Minibinder designs against a halobacterial MarR family regulator

The target was a MarR family transcriptional regulator from Halobacteria.

Target sequence: MRKSGKWMVLLDERILELFVESDEDYMSVSEIAEHPRIPYSSQYVGQRSRKLANHGLLYAVGNGMYTLTDEGEAYLKGEYNAAENGNAEVSTSEDAGETQDEA

Starting minibinder sequence: SEEEEEEEASRATHRLYDFGMANRDEPATSAFFEELLKTASPIAREKLIDAFQDTMADIKEANQ

Backbone model:
């Protein structure tokens, strides 16, 4: 189960999930807000995307474009505690050999 | 249910932000925030307090 921060709202999780489900690494706020699962104004989506980036779950690449960070991916897997970063054993999730692809 | 409370919280923070940015009026936004708090569940209250700080900061920046 994911451990959401008190600062987080449900929209934040929907945004992060879009990045995992998308074939694209980068999305603009406008692109995020166009998805049917995001029934919020693009202005609000932009504010949430910035807050996610301030907390390290997205990375702002510029021009309103974002990408998912390792922390954001870990959050969705339940490996990152956004409530306090209280996950004690954080760095070992990928110790089995799946490393040769993107070294 | 918790899911309903979290969804309501997400919609309440959305309403606060859109109201604040549409009006860019700090007193009116503060009054709307207080109104939302009157009926807020415990989950929504925590989210609204955080969202109010963000909304007011963005209003100030937009008015600069």
């Amino acid at each position: 189960m994911r451990k959401s921060g008190k600062w987080m709202v449900l929209l934040d999780e929907r945004i992060l999930e879009l990045f995992v489900e998308s074939d694209e690494d980068y999305m603009s706020v406008s692109e995020i807000a166009e998805h049917p699962r995001i029934p919020y104004s693009s202005q609000y989506v932009g504010q949430r995307s910035r807050k996610l980036a301030n907390h390290g779950l997205l990375y702002a690449v510029g021009n309103g474009m974002y990408t998912l960070t390792d922390e954001g991916e870990a959050y969705l897997k339940g490996e990152y505690n956004a409530a306090e970063n209280g996950n004690a054993e954080v760095s070992t999730s990928e110790d089995a050999g799946e490393t040769q692809d993107e070294a | 249910s918790e899911e309903e409370e979290e969804e309501e919280a997400s919609r309440a923070t959305h309403r606060l932000y859109d109201f604040g940015m549409a009006n860019r009026d700090e007193p009116a936004t503060s009054a709307f925030f207080e109104e939302l708090l009157k009926t807020a569940s415990p989950i929504a209250r925590e989210k609204l307090i955080d969202a109010f700080q963000d909304t007011m900061a963005d209003i100030k920046e937009a008015n600069q």

All structures and effects described here were computed, and none was confirmed by experiment.

The first design swapped Glu7Leu in helix 1 of the binder and was predicted to bind more tightly than the start. Glutamate had only grazed target Leu10, whereas leucine packed against it, probably a better match for that nonpolar loop residue. Binder Ser10 also gained a hydrogen bond to the backbone of target Leu10, while binder Asp18 lost one to target Ser41. This design became the parent sequence.

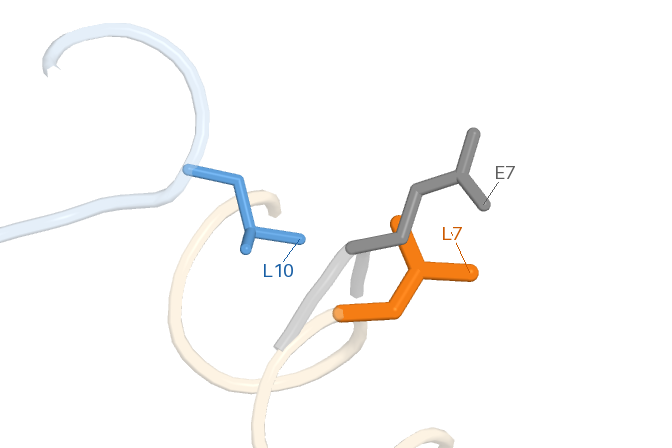
Glu7Leu beside target Leu10, with the old side chain in gray, the new one in orange and the target in blue. Here and below, any dashes link polar atoms that lie close in one sampled model; the text follows the consensus of the predictions, so the two can differ.

Tyr17Leu with Asp58Asn underperformed the parent sequence in silico by a wide margin. Binder Tyr17 had rested on Gln43, Tyr44 and Gln47 in a target helix, and binder Asp58 had formed a salt bridge with target Arg50. The design could not be placed reliably, and losing either the ring or the charge may have been responsible.

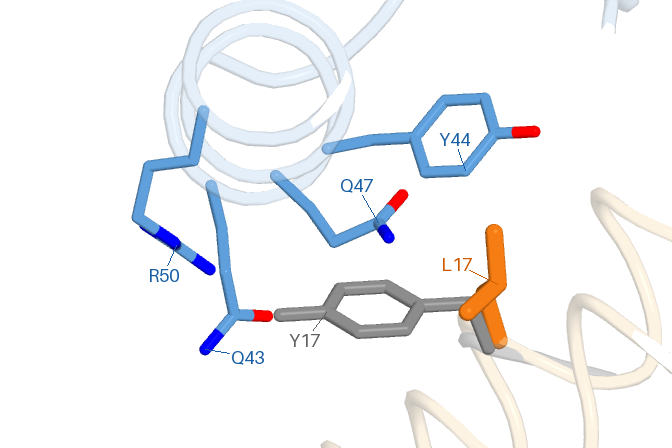
Tyr17Leu laid onto the parent's pose, with target Gln43, Tyr44, Gln47 and Arg50.

A design carrying His14Tyr and Met21Gln was predicted to bind much more weakly. Tyrosine kept histidine's packing against target Tyr40 and Tyr44, and glutamine stayed on target Gln43, adding a hydrogen bond. Binder Tyr17 gained a bond to that residue's backbone, while binder Asp54 lost one to target Gln47. These modest changes did not explain so large a drop.

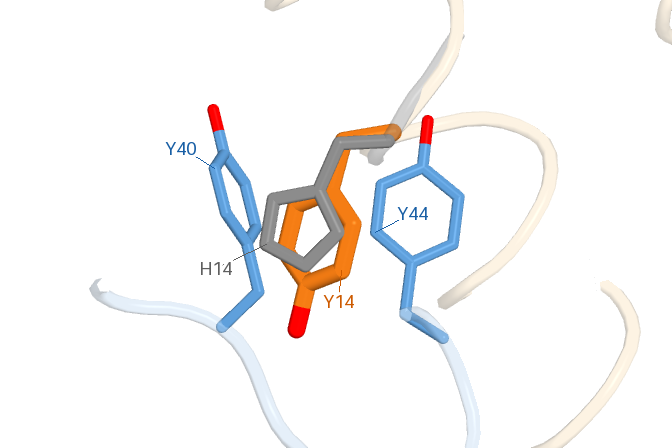
His14Tyr with target Tyr40 and Tyr44.

Combining Glu6Thr and Thr13Ser left predicted binding about level with the parent sequence. Binder Thr6 packed on target Leu10, which glutamate had hardly reached, and binder Ser10 picked up target Val9. However, binder Ser13 gave up threonine's packing on target Val9 and its hydrogen bond to target Tyr44. Gains and losses may have cancelled, and neither swap was kept.

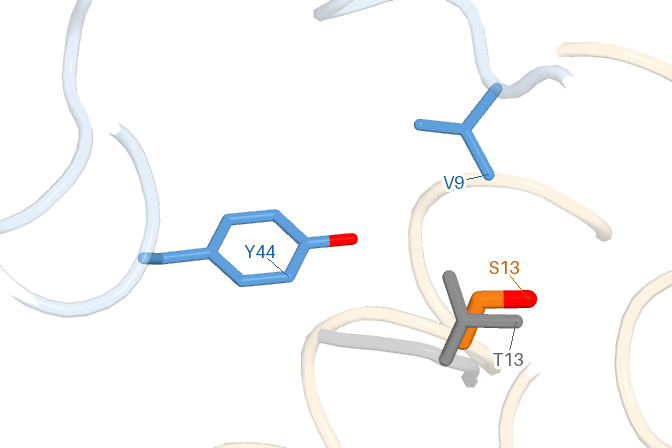
Thr13Ser with target Val9 and Tyr44.

The single swap Ser10Glu strongly underperformed in silico. Serine had packed on target Leu10 and bonded to its backbone. The longer glutamate lay against target Val9, Leu10, Leu11 and Tyr40, hydrogen bonding to Tyr40 and both leucine backbones, and binder Glu6 also settled on target Leu10. The richer contacts did not account for the result.

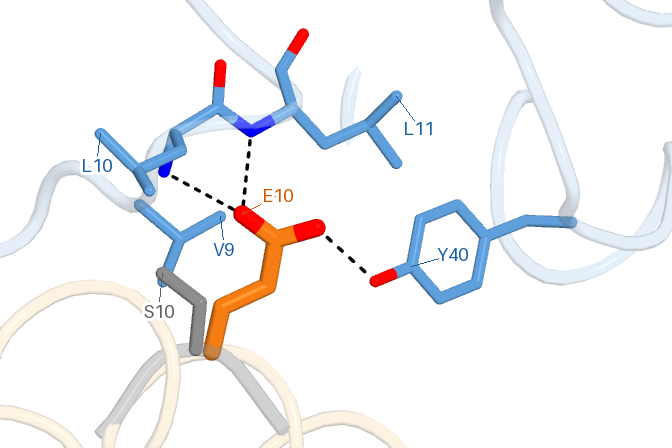
Ser10Glu among target Val9, Leu10, Leu11 and Tyr40.

When Ser10Glu was paired with Met21Glu, predicted binding was far weaker than for the parent sequence. No dependable complex emerged. The second swap put a charge where methionine had leaned on target Gln43, but its cost was unclear because Ser10Glu alone had already done poorly.

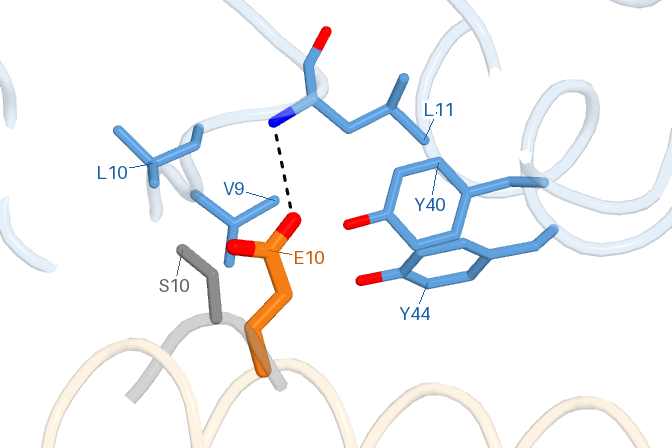
Ser10Glu with target Val9, Leu10, Leu11, Tyr40 and Tyr44.

Tyr17Phe outperformed the parent sequence in silico. Without its hydroxyl, the ring still lay across target Gln43, Tyr44 and Gln47, suggesting that the ring was the useful part. In binder helix 3, Thr55 and Asp58 gained hydrogen bonds to target Gln47, while Asp54 traded its bond to that residue for packing. This rearrangement may have helped, and Phe17 joined Leu7 in the parent sequence.

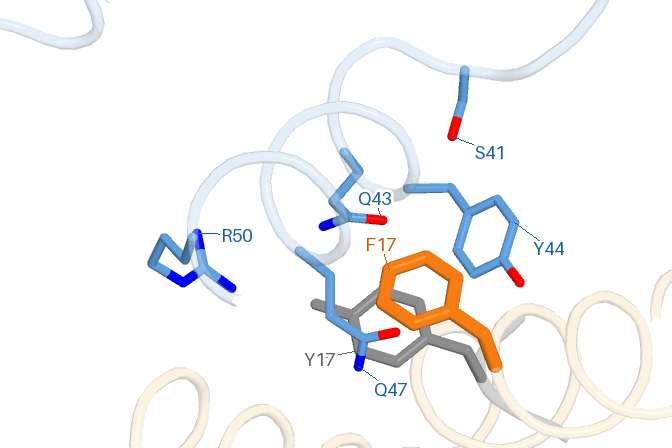
Tyr17Phe with target Ser41, Gln43, Tyr44, Gln47 and Arg50.

With Ser10Met and Thr13Tyr together, the binder was predicted to bind far more weakly. The small original residues had hydrogen bonded to the target's Leu10 backbone and Tyr44, respectively. Bulkier replacements may have crowded this patch, though the modelled complex was too uncertain to tell.

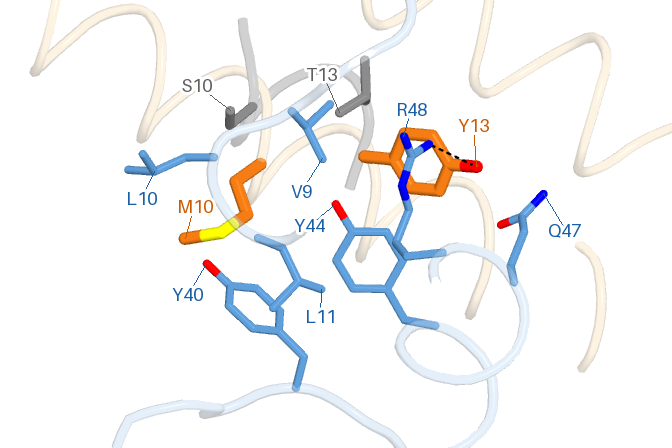
Ser10Met and Thr13Tyr with target Val9, Leu10, Leu11, Tyr40, Tyr44, Gln47 and Arg48.

The next design combined Phe17Asn with Asp50Lys and heavily underperformed in silico. It removed the ring lying against the target helix and reversed the charge of an aspartate that had packed on target Trp7 and paired with target Lys51. The binder had no reliable placement, and either lost packing or repulsion between lysines could have been the cause.

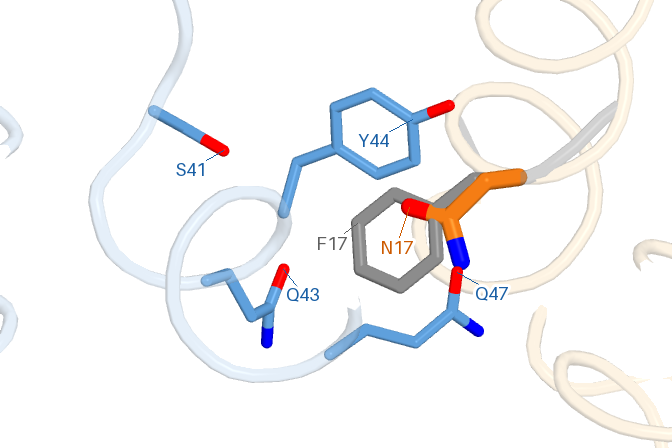
Phe17Asn laid onto the parent's pose, with target Ser41, Gln43, Tyr44 and Gln47.

Lys47Glu, in binder helix 3, was predicted to bind much more weakly. Lysine had hydrogen bonded to the backbone of target Gly5, Lys6 and Met8 and packed on Met8. Its ammonium group can donate bonds to backbone carbonyls, which a carboxylate cannot, and this probably explained why no convincing complex formed.

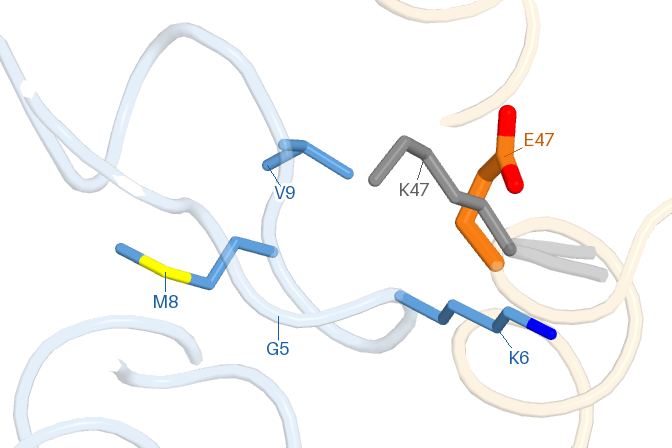
Lys47Glu beside target Gly5, Lys6, Met8 and Val9.

Swapping Leu7Tyr made little difference in silico. Both side chains sat against target Leu10, so an aromatic ring apparently covered it about as well as leucine did. The parent sequence retained Leu7.

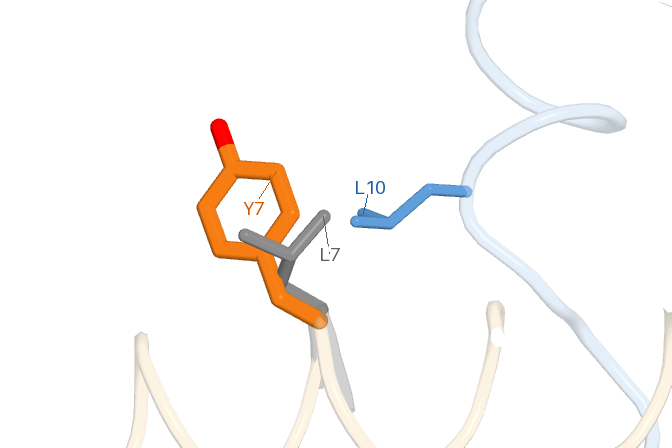
Leu7Tyr beside target Leu10.

A design with Glu6Leu was predicted to bind about as tightly as the parent sequence. Glutamate had brushed target Ser4 and Leu10, and leucine only skimmed Leu10, so little was gained or lost. The design was set aside.

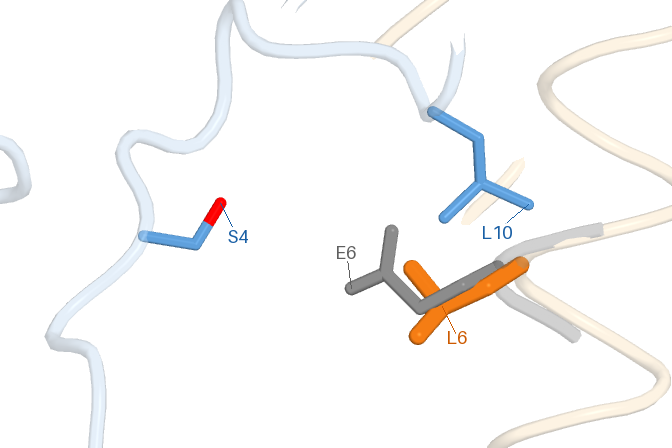
Glu6Leu with target Ser4 and Leu10.

Phe17Leu together with Asp54Tyr was predicted to bind far more weakly. Binder Phe17 had covered target Gln43, Tyr44 and Gln47, while binder Asp54 had rested against target Gln47 and Lys51 and formed a salt bridge with the lysine. The new complex was too uncertain to read. Losing the ring, or replacing the acid with a bulky neutral residue, could each have loosened the hold on this target helix.

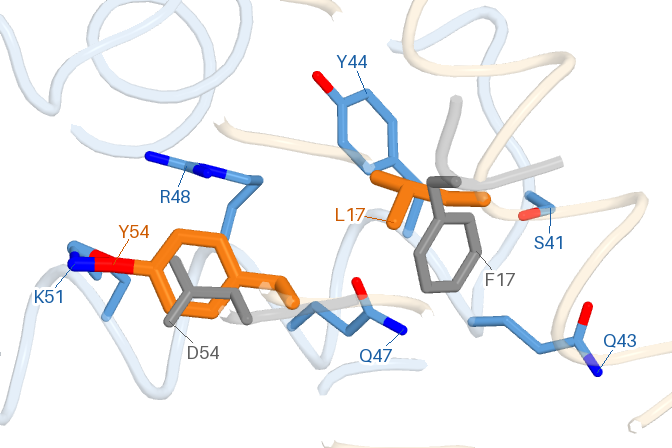
Asp54Tyr and Phe17Leu with target Ser41, Gln43, Tyr44, Gln47, Arg48 and Lys51.

Ser10Glu, now on the parent sequence containing Phe17, performed on a par with it in silico. Glutamate kept serine's contacts with target Leu10 and added packing on target Leu11 and Tyr40, with hydrogen bonds to Tyr40 and the Leu11 backbone. Binder Glu6 again packed on target Leu10. The swap had been very costly alongside binder Tyr17 despite similar contacts, so the contacts left that difference unexplained. The parent sequence stayed unchanged.

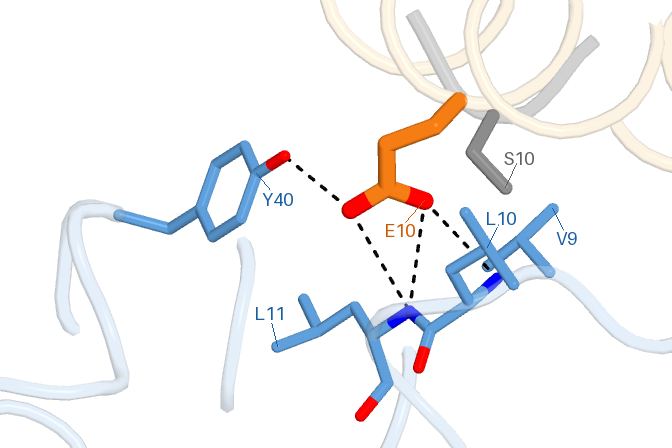
Ser10Glu with target Val9, Leu10, Leu11 and Tyr40.

A design joining Glu6Leu and Ser10Glu outperformed the parent sequence in silico. Binder Glu10 again reached beyond serine's contacts, lying against target Leu10, Leu11 and Tyr40 and hydrogen bonding to the tyrosine and both leucine backbones. Binder Leu6 now packed against target Leu10, which the parent's Glu6 had only brushed. Neither swap had helped alone, so Glu10 may have drawn position 6 close enough for a nonpolar side chain to be useful. Both swaps entered the parent sequence.

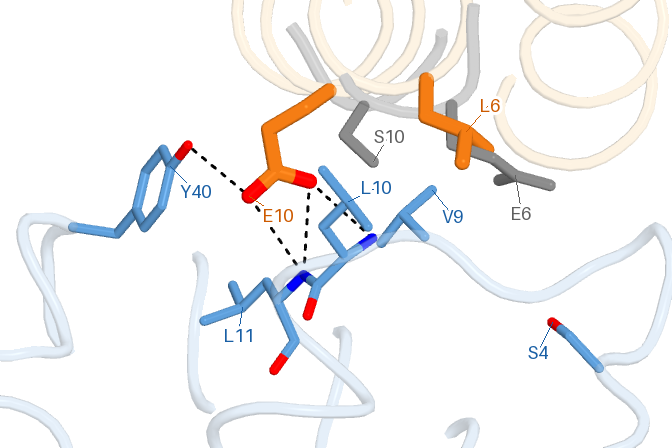
Ser10Glu and Glu6Leu with target Ser4, Val9, Leu10, Leu11 and Tyr40.

Leu7Phe with Lys47Tyr greatly underperformed in silico. Binder Leu7 had covered target Leu10, and binder Lys47 had bonded to the backbone of target Gly5, Lys6 and Met8. No trustworthy placement was found for the new design. Losing the lysine was the likelier cause, since position 7 had tolerated a ring and Lys47Glu alone had been very costly, although these two swaps were not tested separately.

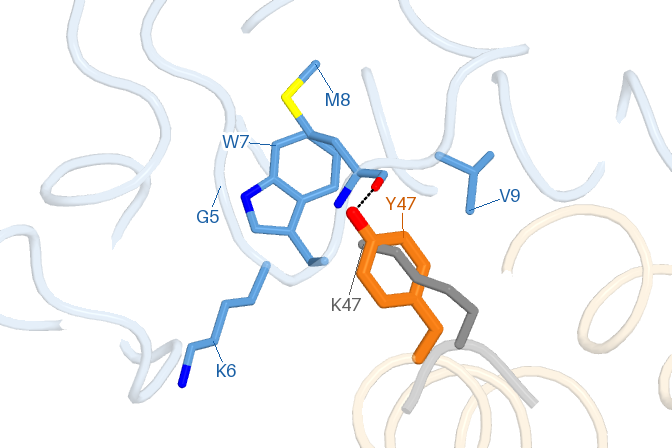
Lys47Tyr with target Gly5, Lys6, Trp7, Met8 and Val9.

The best design overall carried Glu6Leu, Glu7Leu, Ser10Glu and Tyr17Phe. It was predicted to bind far more tightly than the start, with a confidently modelled interface.

Final minibinder sequence: SEEEELLEAERATHRLFDFGMANRDEPATSAFFEELLKTASPIAREKLIDAFQDTMADIKEANQ

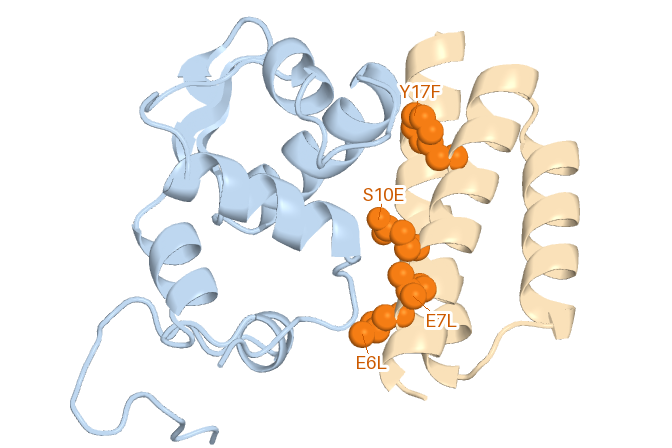
The whole final complex, with the target in pale blue, the binder in pale orange and the side chains that differ from the start as orange spheres.

The predictions favored a binder that met this target with two helices. On binder helix 1, they favored leucines at positions 6 and 7 over target Leu10, with tyrosine about as good at 7. Glutamate at 10 bonded to the target's loop backbone and Tyr40, but helped only together with binder Leu6 in a design containing Phe17. At position 17, phenylalanine was preferred to tyrosine against target Gln43, Tyr44 and Gln47. Binder Thr13, His14 and Met21 completed this face. On binder helix 3, the predictions favored keeping Lys47 as a hydrogen bond donor to the backbone of target Gly5, Lys6 and Met8, along with the aspartates at 50, 54 and 58 opposite target Arg48, Arg50 and Lys51.

The clearest things to avoid were an acid at binder position 47 and Glu10 in a design that still had Glu6 and Tyr17. Predicted binding also fell sharply in designs that removed the ring at 17, replaced one of those three aspartates, put methionine at 10 or tyrosine at 13, 14 or 47, or made position 21 polar. Those swaps all came in pairs, so their individual costs remained uncertain.